The target is the heat shock protein HslJ from Escherichia coli: MKKVAAFVALSLLMAGCVSNDKIAVTPEQLQHHRFVLESVNGKPVTSDKNPPEISFGEKMMISGSMCNRFSGEGKLSNGELTAKGLAMTRMMCANPQLNELDNTISEMLKEGAQVDLTANQLTLATAKQTLTYKLADLMN

The starting design is a minibinder of 67 residues: SNFYAEFTIEWNDDGDVFVFPNVKVDDPDVEADIDLPYDDDDGTLKITLTLYYDGDYDEYEYYYKKQ

Here is the predicted structure of the unmutated complex.
Amino acid sequence: MKKVAAFVALSLLMAGCVSNDKIAVTPEQLQHHRFVLESVNGKPVTSDKNPPEISFGEKMMISGSMCNRFSGEGKLSNGELTAKGLAMTRMMCANPQLNELDNTISEMLKEGAQVDLTANQLTLATAKQTLTYKLADLMN
Amino acid sequence: SNFYAEFTIEWNDDGDVFVFPNVKVDDPDVEADIDLPYDDDDGTLKITLTLYYDGDYDEYEYYYKKQ
Repeated sequence: MKKVAAFVALSLLMAGCVSNDKIAVTPEQLQHHRFVLESVNGKPVTSDKNPPEISFGEKMMISGSMCNRFSGEGKLSNGELTAKGLAMTRMMCANPQLNELDNTISEMLKEGAQVDLTANQLTLATAKQTLTYKLADLMN
Repeated sequence: SNFYAEFTIEWNDDGDVFVFPNVKVDDPDVEADIDLPYDDDDGTLKITLTLYYDGDYDEYEYYYKKQ
């Protein structure tokens, strides 16, 4: 005697299944603040007089520096920050980490970085890289 | 306060623009800073050169049109 087990494949049409929500970071939370880079992949950045930084302006315009200054039109969508193209100066720094970080930030923003913001820490992350910044506005 | 500034601009196929500065300032106590503030005008690259001296500064703006 064989029982027919009809397994109904329950396709989970979880329309709007809310992953645990943090509310995605908004432009207003980022804009008009200055963030200074603290670490790359958990390793501290040696900073000189002019530490790497990032800031956001009207329409999510991105500006900042690693070795070189950069700027570009950012787009923040569902917690992902992108920039299709950057304007960047091309000079050589003595610190090779900073020269590499010019390429790192450009690649991350082209690929799209996940944005996380706490009270005083900004994280930009891709599958390859995590940049951790500290809010610097309060240092006036 | 005499200075020389020249900027070579390279536009790539991916929408990036690279700015190669050549800035020379006669006075060694003057610091030069280059910034690329984005201007919302379509296709315009703005370069700001700031020269700092004795707690004062001069600003110079250069505008380039994407090819």

The site on HslJ consists mostly of strand residues: M61, R69 to E73, K84, and L86 to T89. Loops add K49, G85, R90 and M91, and a helix adds K110. The binder meets this surface with its second and third strands.

All structures and binding outcomes here come from computation, and none has been measured. Each step mutates the best binder so far, called the reference, and is compared with it.

## Step 1: Positions 15 and 19

Say we engineer G to M at position 15 and V to A at position 19 into the binder. Gain, loss, or no real change in predicted binding?

Result: A large predicted loss, so the starting design remains the reference.

Both positions lie in the binder's second strand. G15 only grazes target G85 and L86, while V19 forms backbone hydrogen bonds with target M88 and R90 and rests against T89. The variant cannot be placed reliably on the target. Alanine may support the strand pairing less well than valine, or methionine may crowd the site, but the two effects cannot be separated.

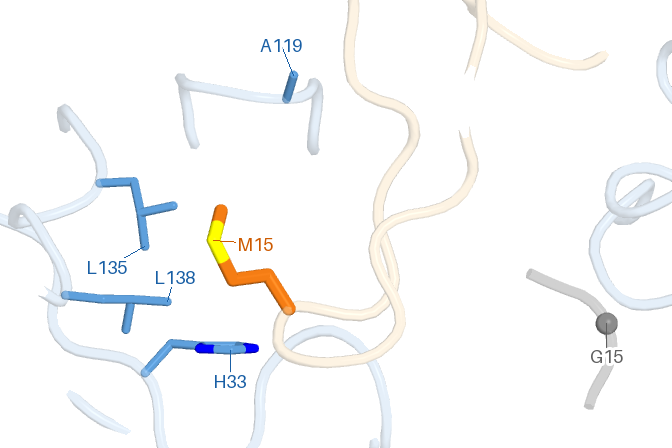
G to M at position 15, with the old binder overlaid on the new pose, the old side chain in gray, the new in orange, and target H33, A119, L135 and L138 in blue. Here and below, any dashes link polar atoms that lie close in one sampled model; the text follows the consensus of the predictions, so the two can differ.

## Step 2: Position 36

What's the likely effect of L to T at position 36?

Result: Likely a large loss in predicted binding. The reference keeps L36.

From the binder's third strand, L36 lies against target A87, M88 and T89 and makes a backbone hydrogen bond to target S71. With threonine, no trustworthy bound arrangement emerges. This shorter, more polar side chain probably cannot fill the space that leucine covers.

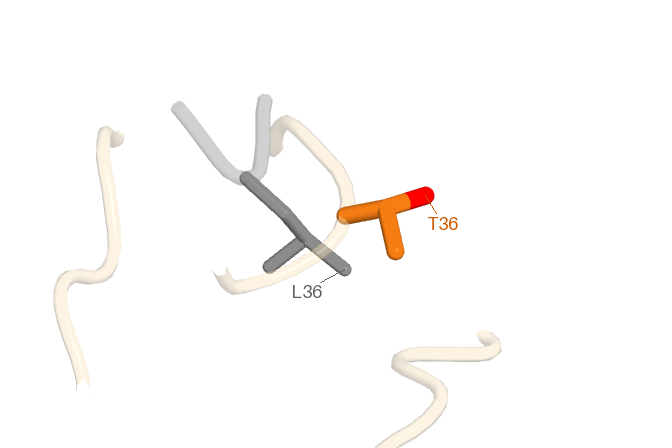
L to T at position 36, with the old binder overlaid on the new pose.

## Step 3: Positions 20 and 40

Does F to D at position 20, together with D to P at position 40, weaken the modelled interaction?

Result: No, it is predicted to tighten greatly. Both mutations enter the reference.

In the second strand, D20 keeps the contact that F20 has with target R90 and adds a salt bridge to it, and binder E10 now pairs with that arginine too. In a binder loop, D40 only brushes target K59, whereas P40 sits against target E73. Binder L36 also trades target T89 for F70, and binder Y38 trades target M61 for G85. Charge pairing could help, as could a stiffer, less acidic loop beside E73, but this step isolates neither mutation.

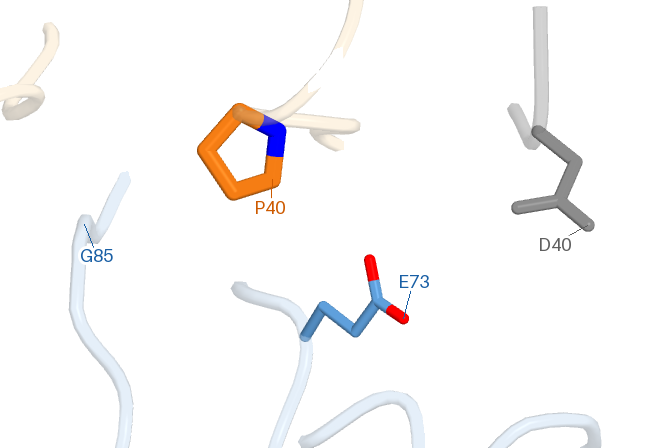
D to P at position 40, with the old binder overlaid on the new pose and target E73 and G85 shown.

## Step 4: Position 14

Is D to W at position 14 a neutral change as far as predicted binding goes?

Result: No, it is computed to be highly detrimental. D14 stays.

This binder loop residue skims target K84 and K110, and tryptophan adds only a glancing contact with G85. Binder V19, P21 and L36 lose their packing with target T89, M91 and R69 respectively, although binder F18 gains target M88 and L36 regains T89. The large ring finds no pocket and may shift the neighbouring strand. Removing a negative charge near two lysines could also matter.

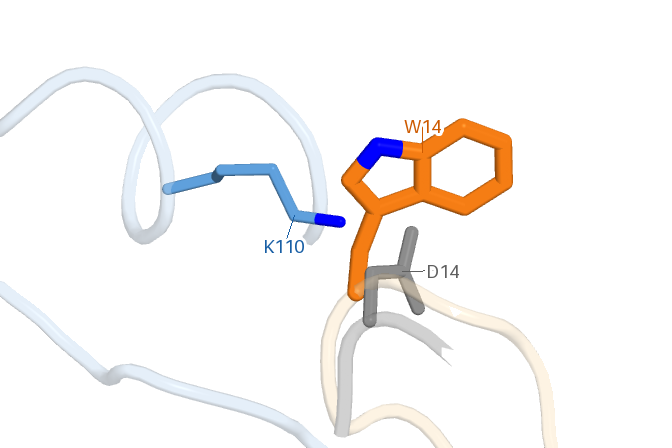
D to W at position 14, shown with target K110.

## Step 5: Position 37

Is predicted binding enhanced by P to K at position 37?

Result: Yes, the prediction is enhanced binding, and this variant becomes the reference.

P37, in the binder's third strand, hardly reaches target M61 and S71. Lysine settles against M61, and binder Y38 gains packing with S71, while binder L36 loses target F70. Proline lacks a backbone NH and fits poorly in most strands, so the benefit may come more from removing it than from adding a charge.

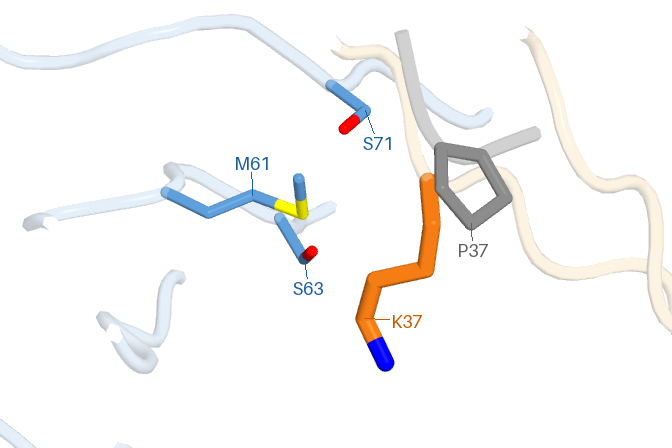
P to K at position 37, shown with target M61, S63 and S71.

## Step 6: Position 20

Should we expect D to Y at position 20 to boost binding?

Result: No, expect about the same binding. The reference keeps D20.

Tyrosine lies against target R90 in place of the salt bridge. Binder E10 also loses its bridge to R90, binder L36 its hydrogen bond to target S71, and binder K37 its packing with target M61. Meanwhile, binder D14 gains a bridge to target K110. R90 seems to accept either an acid or an aromatic ring, which suggests, without proving, that P40 matters in step 3.

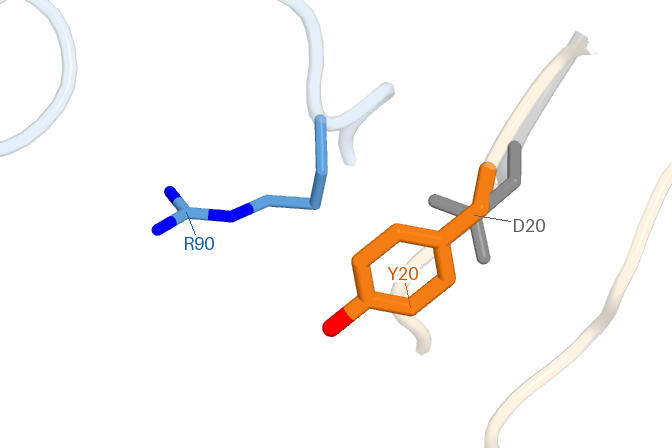
D to Y at position 20, shown with target R90.

## Step 7: Position 38

Say we put Y to T at position 38 into the binder. Is the prediction a gain, a loss, or no real change?

Result: A loss in predicted binding. Y38 is retained.

This third-strand tyrosine spreads across target S71, G85, L86 and A87 and makes a backbone hydrogen bond to S71. Threonine makes only faint contact with target M61, S71 and A87. Several other packing contacts fade, and new ones from binder P40 to target M61 and binder D41 to target K59 do not appear to compensate. Threonine suits strands, so the likelier problem is the missing broad ring.

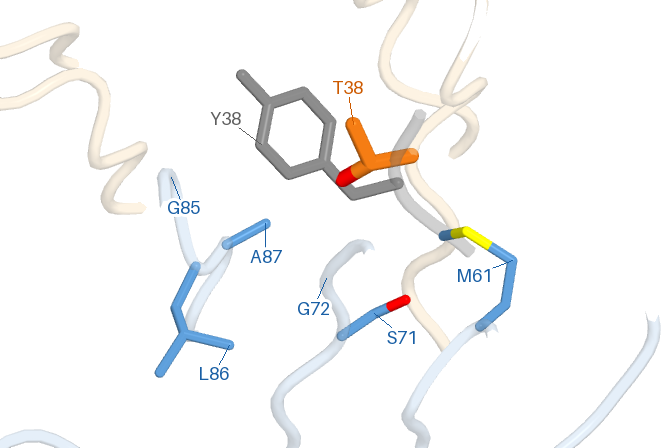
Y to T at position 38, shown with target M61, S71, G72, G85, L86 and A87.

## Step 8: Position 39

What is D to G at position 39 likely to do?

Result: Likely no real change in computed binding. The reference stands.

D39, in the binder's third strand, sits near the similarly charged target E73. Glycine removes that pairing and grazes target M61, while binder P21 and K37 lose packing with target T89 and M61 respectively. Either the repulsion is mild, or its relief is offset by a more flexible strand.

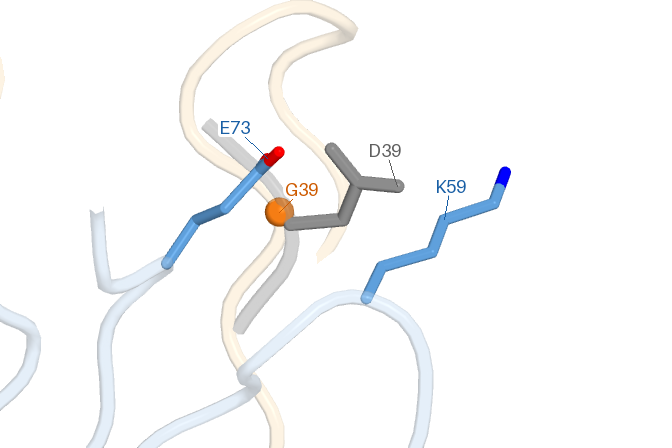
D to G at position 39, shown with target K59 and E73.

## Step 9: Positions 21 and 64

Do P to V at position 21 and Y to F at position 64 weaken the modelled interaction?

Result: No, it is predicted to be essentially unaffected. Neither is carried forward.

Binder P21, in the second strand, rests on target T89 and M91, whereas valine just brushes T89. Binder L36 and K37 also lose packing with target R69 and M61 respectively. Position 64, in the fifth strand, has no lasting target contact with either ring. The packing around P21 therefore looks dispensable.

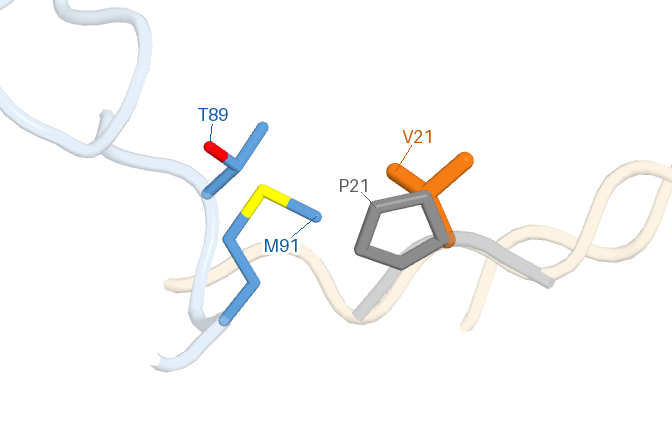
P to V at position 21, shown with target T89 and M91.

## Step 10: Positions 16 and 18

Is D to S at position 16, combined with F to Y at position 18, neutral for predicted binding?

Result: Yes, the pair is computed to be about neutral, and the reference is unchanged.

In the binder's second strand, D16 forms a hydrogen bond to the backbone of target L86 and a salt bridge with target K110. Serine loses both, but binder D14 picks up a bridge to K110, which may compensate. At position 18, either aromatic ring lies against target R90.

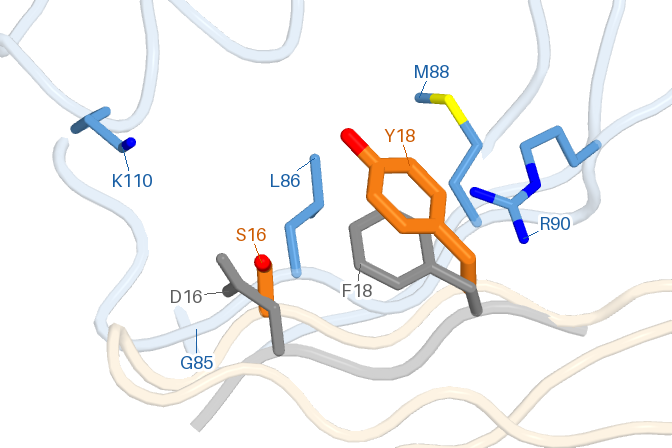
D to S at position 16 and F to Y at position 18, shown with target G85, L86, M88, R90 and K110.

## Step 11: Position 37

Is modelled binding enhanced by K to M at position 37?

Result: Yes, a slight enhancement is predicted. M37 joins the reference.

Lysine lies against target M61, while methionine only skims M61 and S71, so the contacts do not explain the gain. Both residues do better than proline, consistent with this position preferring an ordinary strand backbone.

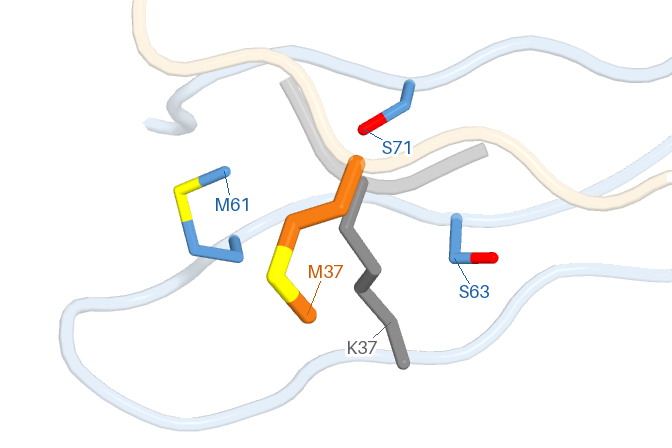
K to M at position 37, shown with target M61, S63 and S71.

## Step 12: Positions 31 and 35

Should we expect a boost from E to Y at position 31 and D to Q at position 35?

Result: No, expect binding to decline. Both acids stay.

These third-strand residues form salt bridges, E31 with target K49 and D35 with target R69. Tyrosine finds no steady partner, and glutamine only grazes target E53 and R69. Binder D33 takes up a bridge to R69, and binder I34 and L36 gain backbone hydrogen bonds to target R69 and S63, apparently without making up the difference. Losing the original charge pairs is a plausible cause, though the share of each is unknown.

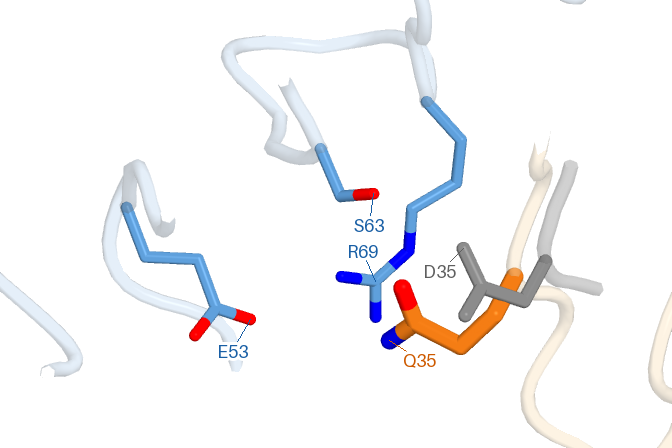
D to Q at position 35, shown with target E53, S63 and R69.

## Step 13: Position 15

Say we introduce G to N at position 15. Gain, loss, or no real change in computed binding?

Result: No real change is predicted. The reference keeps G15.

Like glycine, asparagine makes light contact with target G85 and L86, and it also brushes K84. Glycine thus appears not to be essential here. That points toward alanine at position 19 as the trouble in step 1, although methionine may be harder to accommodate than asparagine.

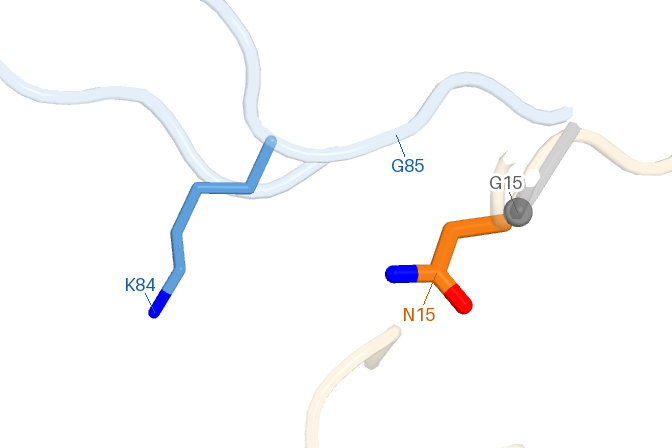
G to N at position 15, shown with target K84 and G85.

## Step 14: Positions 15 and 17

What's the likely effect of G to H at position 15 with V to Y at position 17?

Result: Likely a large loss in modelled binding. Neither mutation is kept.

Binder V17 pairs its backbone with target L86 and M88 and tucks against A87, while binder G15 lies at the fringe. The variant has no dependable bound position, so its contacts cannot be interpreted. Tyrosine may be too bulky to let the strands pair, but histidine could also contribute.

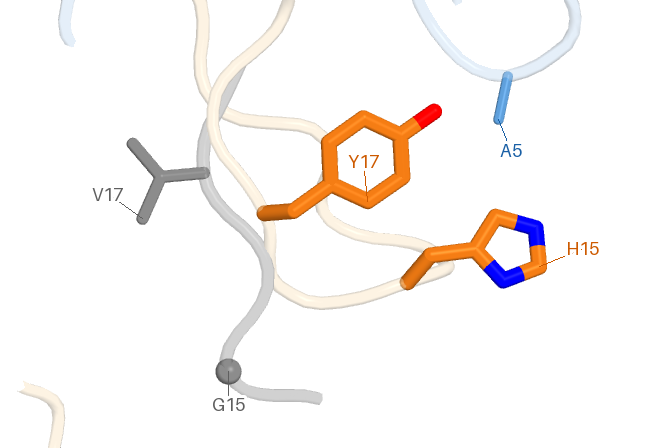
V to Y at position 17 and G to H at position 15, with the old binder overlaid on the new pose and target A5 shown.

## Step 15: Position 41

Does D to Y at position 41 weaken the predicted interaction?

Result: No, the computed interaction is essentially unaffected. D41 remains.

This binder loop acid lies near the negative charge of target E73, and tyrosine rests against E73 instead. Binder D20 gains packing with target R90, while binder P21 loses it with target T89. As at position 39, removing the like charge brings no clear benefit, perhaps because water screens it.

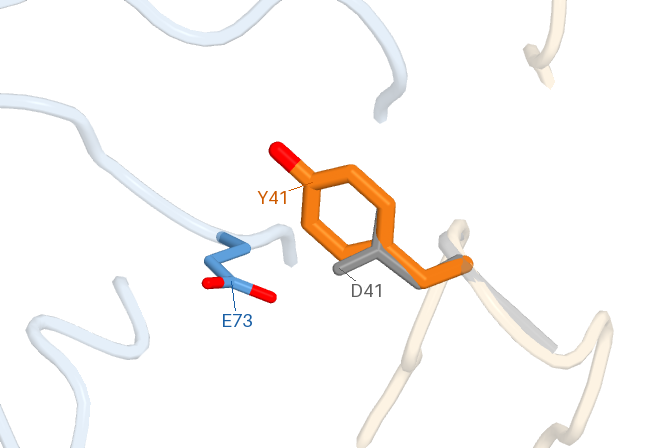
D to Y at position 41, shown with target E73.

## Step 16: Position 34

Is I to Y at position 34 neutral as far as modelled binding goes?

Result: Yes, it is predicted to be about neutral. The reference keeps I34.

In the binder's third strand, I34 hardly reaches target R69 and T89, whereas tyrosine lies against target M91. Binder D20 gains packing with target R90, and binder D39 a salt bridge with target K59. The extra contacts bring no evident advantage, possibly because they are peripheral.

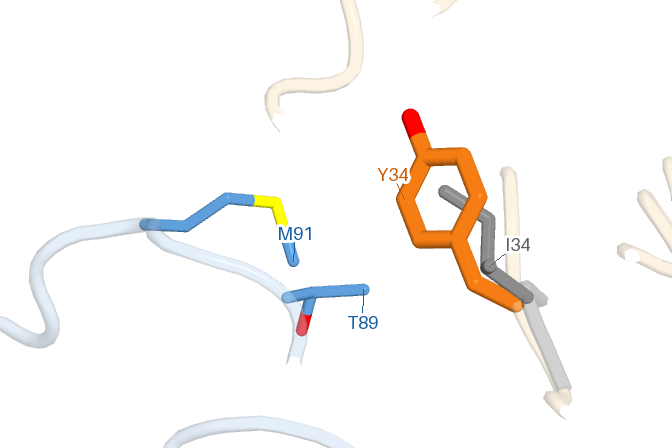
I to Y at position 34, shown with target T89 and M91.

## What the predictions favor

The best design overall is the reference from step 11: SNFYAEFTIEWNDDGDVFVDPNVKVDDPDVEADIDLMYDPDDGTLKITLTLYYDGDYDEYEYYYKKQ

It differs from the start by F to D at position 20, P to M at position 37 and D to P at position 40. Its predicted binding is far better, and its interface is modelled with confidence.

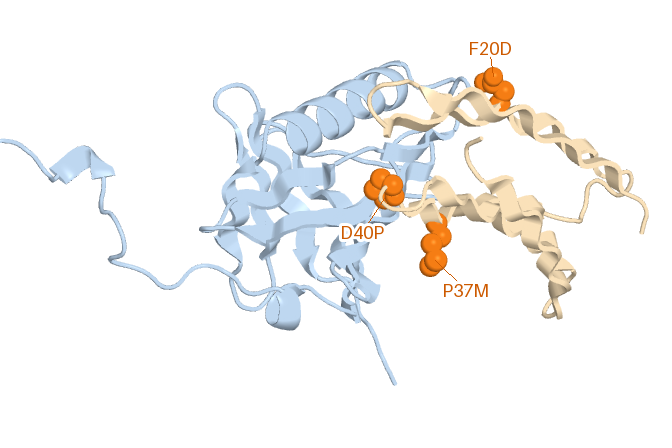
The whole final complex, with the target in pale blue, the binder in pale orange, and side chains that differ from the start as orange spheres.

The predictions favor a binder strand that pairs with the backbone of target L86, M88 and R90, with compact valines at binder positions 17 and 19, though each is changed only alongside position 15. The clearest side-chain preferences are leucine at binder position 36 and a broad tyrosine ring at 38, both covering the area around target A87.

Around this core, the predictions favor keeping the acids at binder positions 31 and 35, facing target K49 and R69. They also favor methionine or, slightly less, lysine over proline at binder position 37, and proline at 40 together with aspartate or tyrosine at 20. Binder positions 16, 18, 21, 34, 39, 41 and 64 tolerate the substitutions tried, and 15 accepts asparagine.

In the binder, the predictions argue against threonine at 36 or 38, tryptophan at 14, removing the acids at 31 and 35 together, and combining a large residue at 15 with a bulkier one at 17 or a smaller one at 19.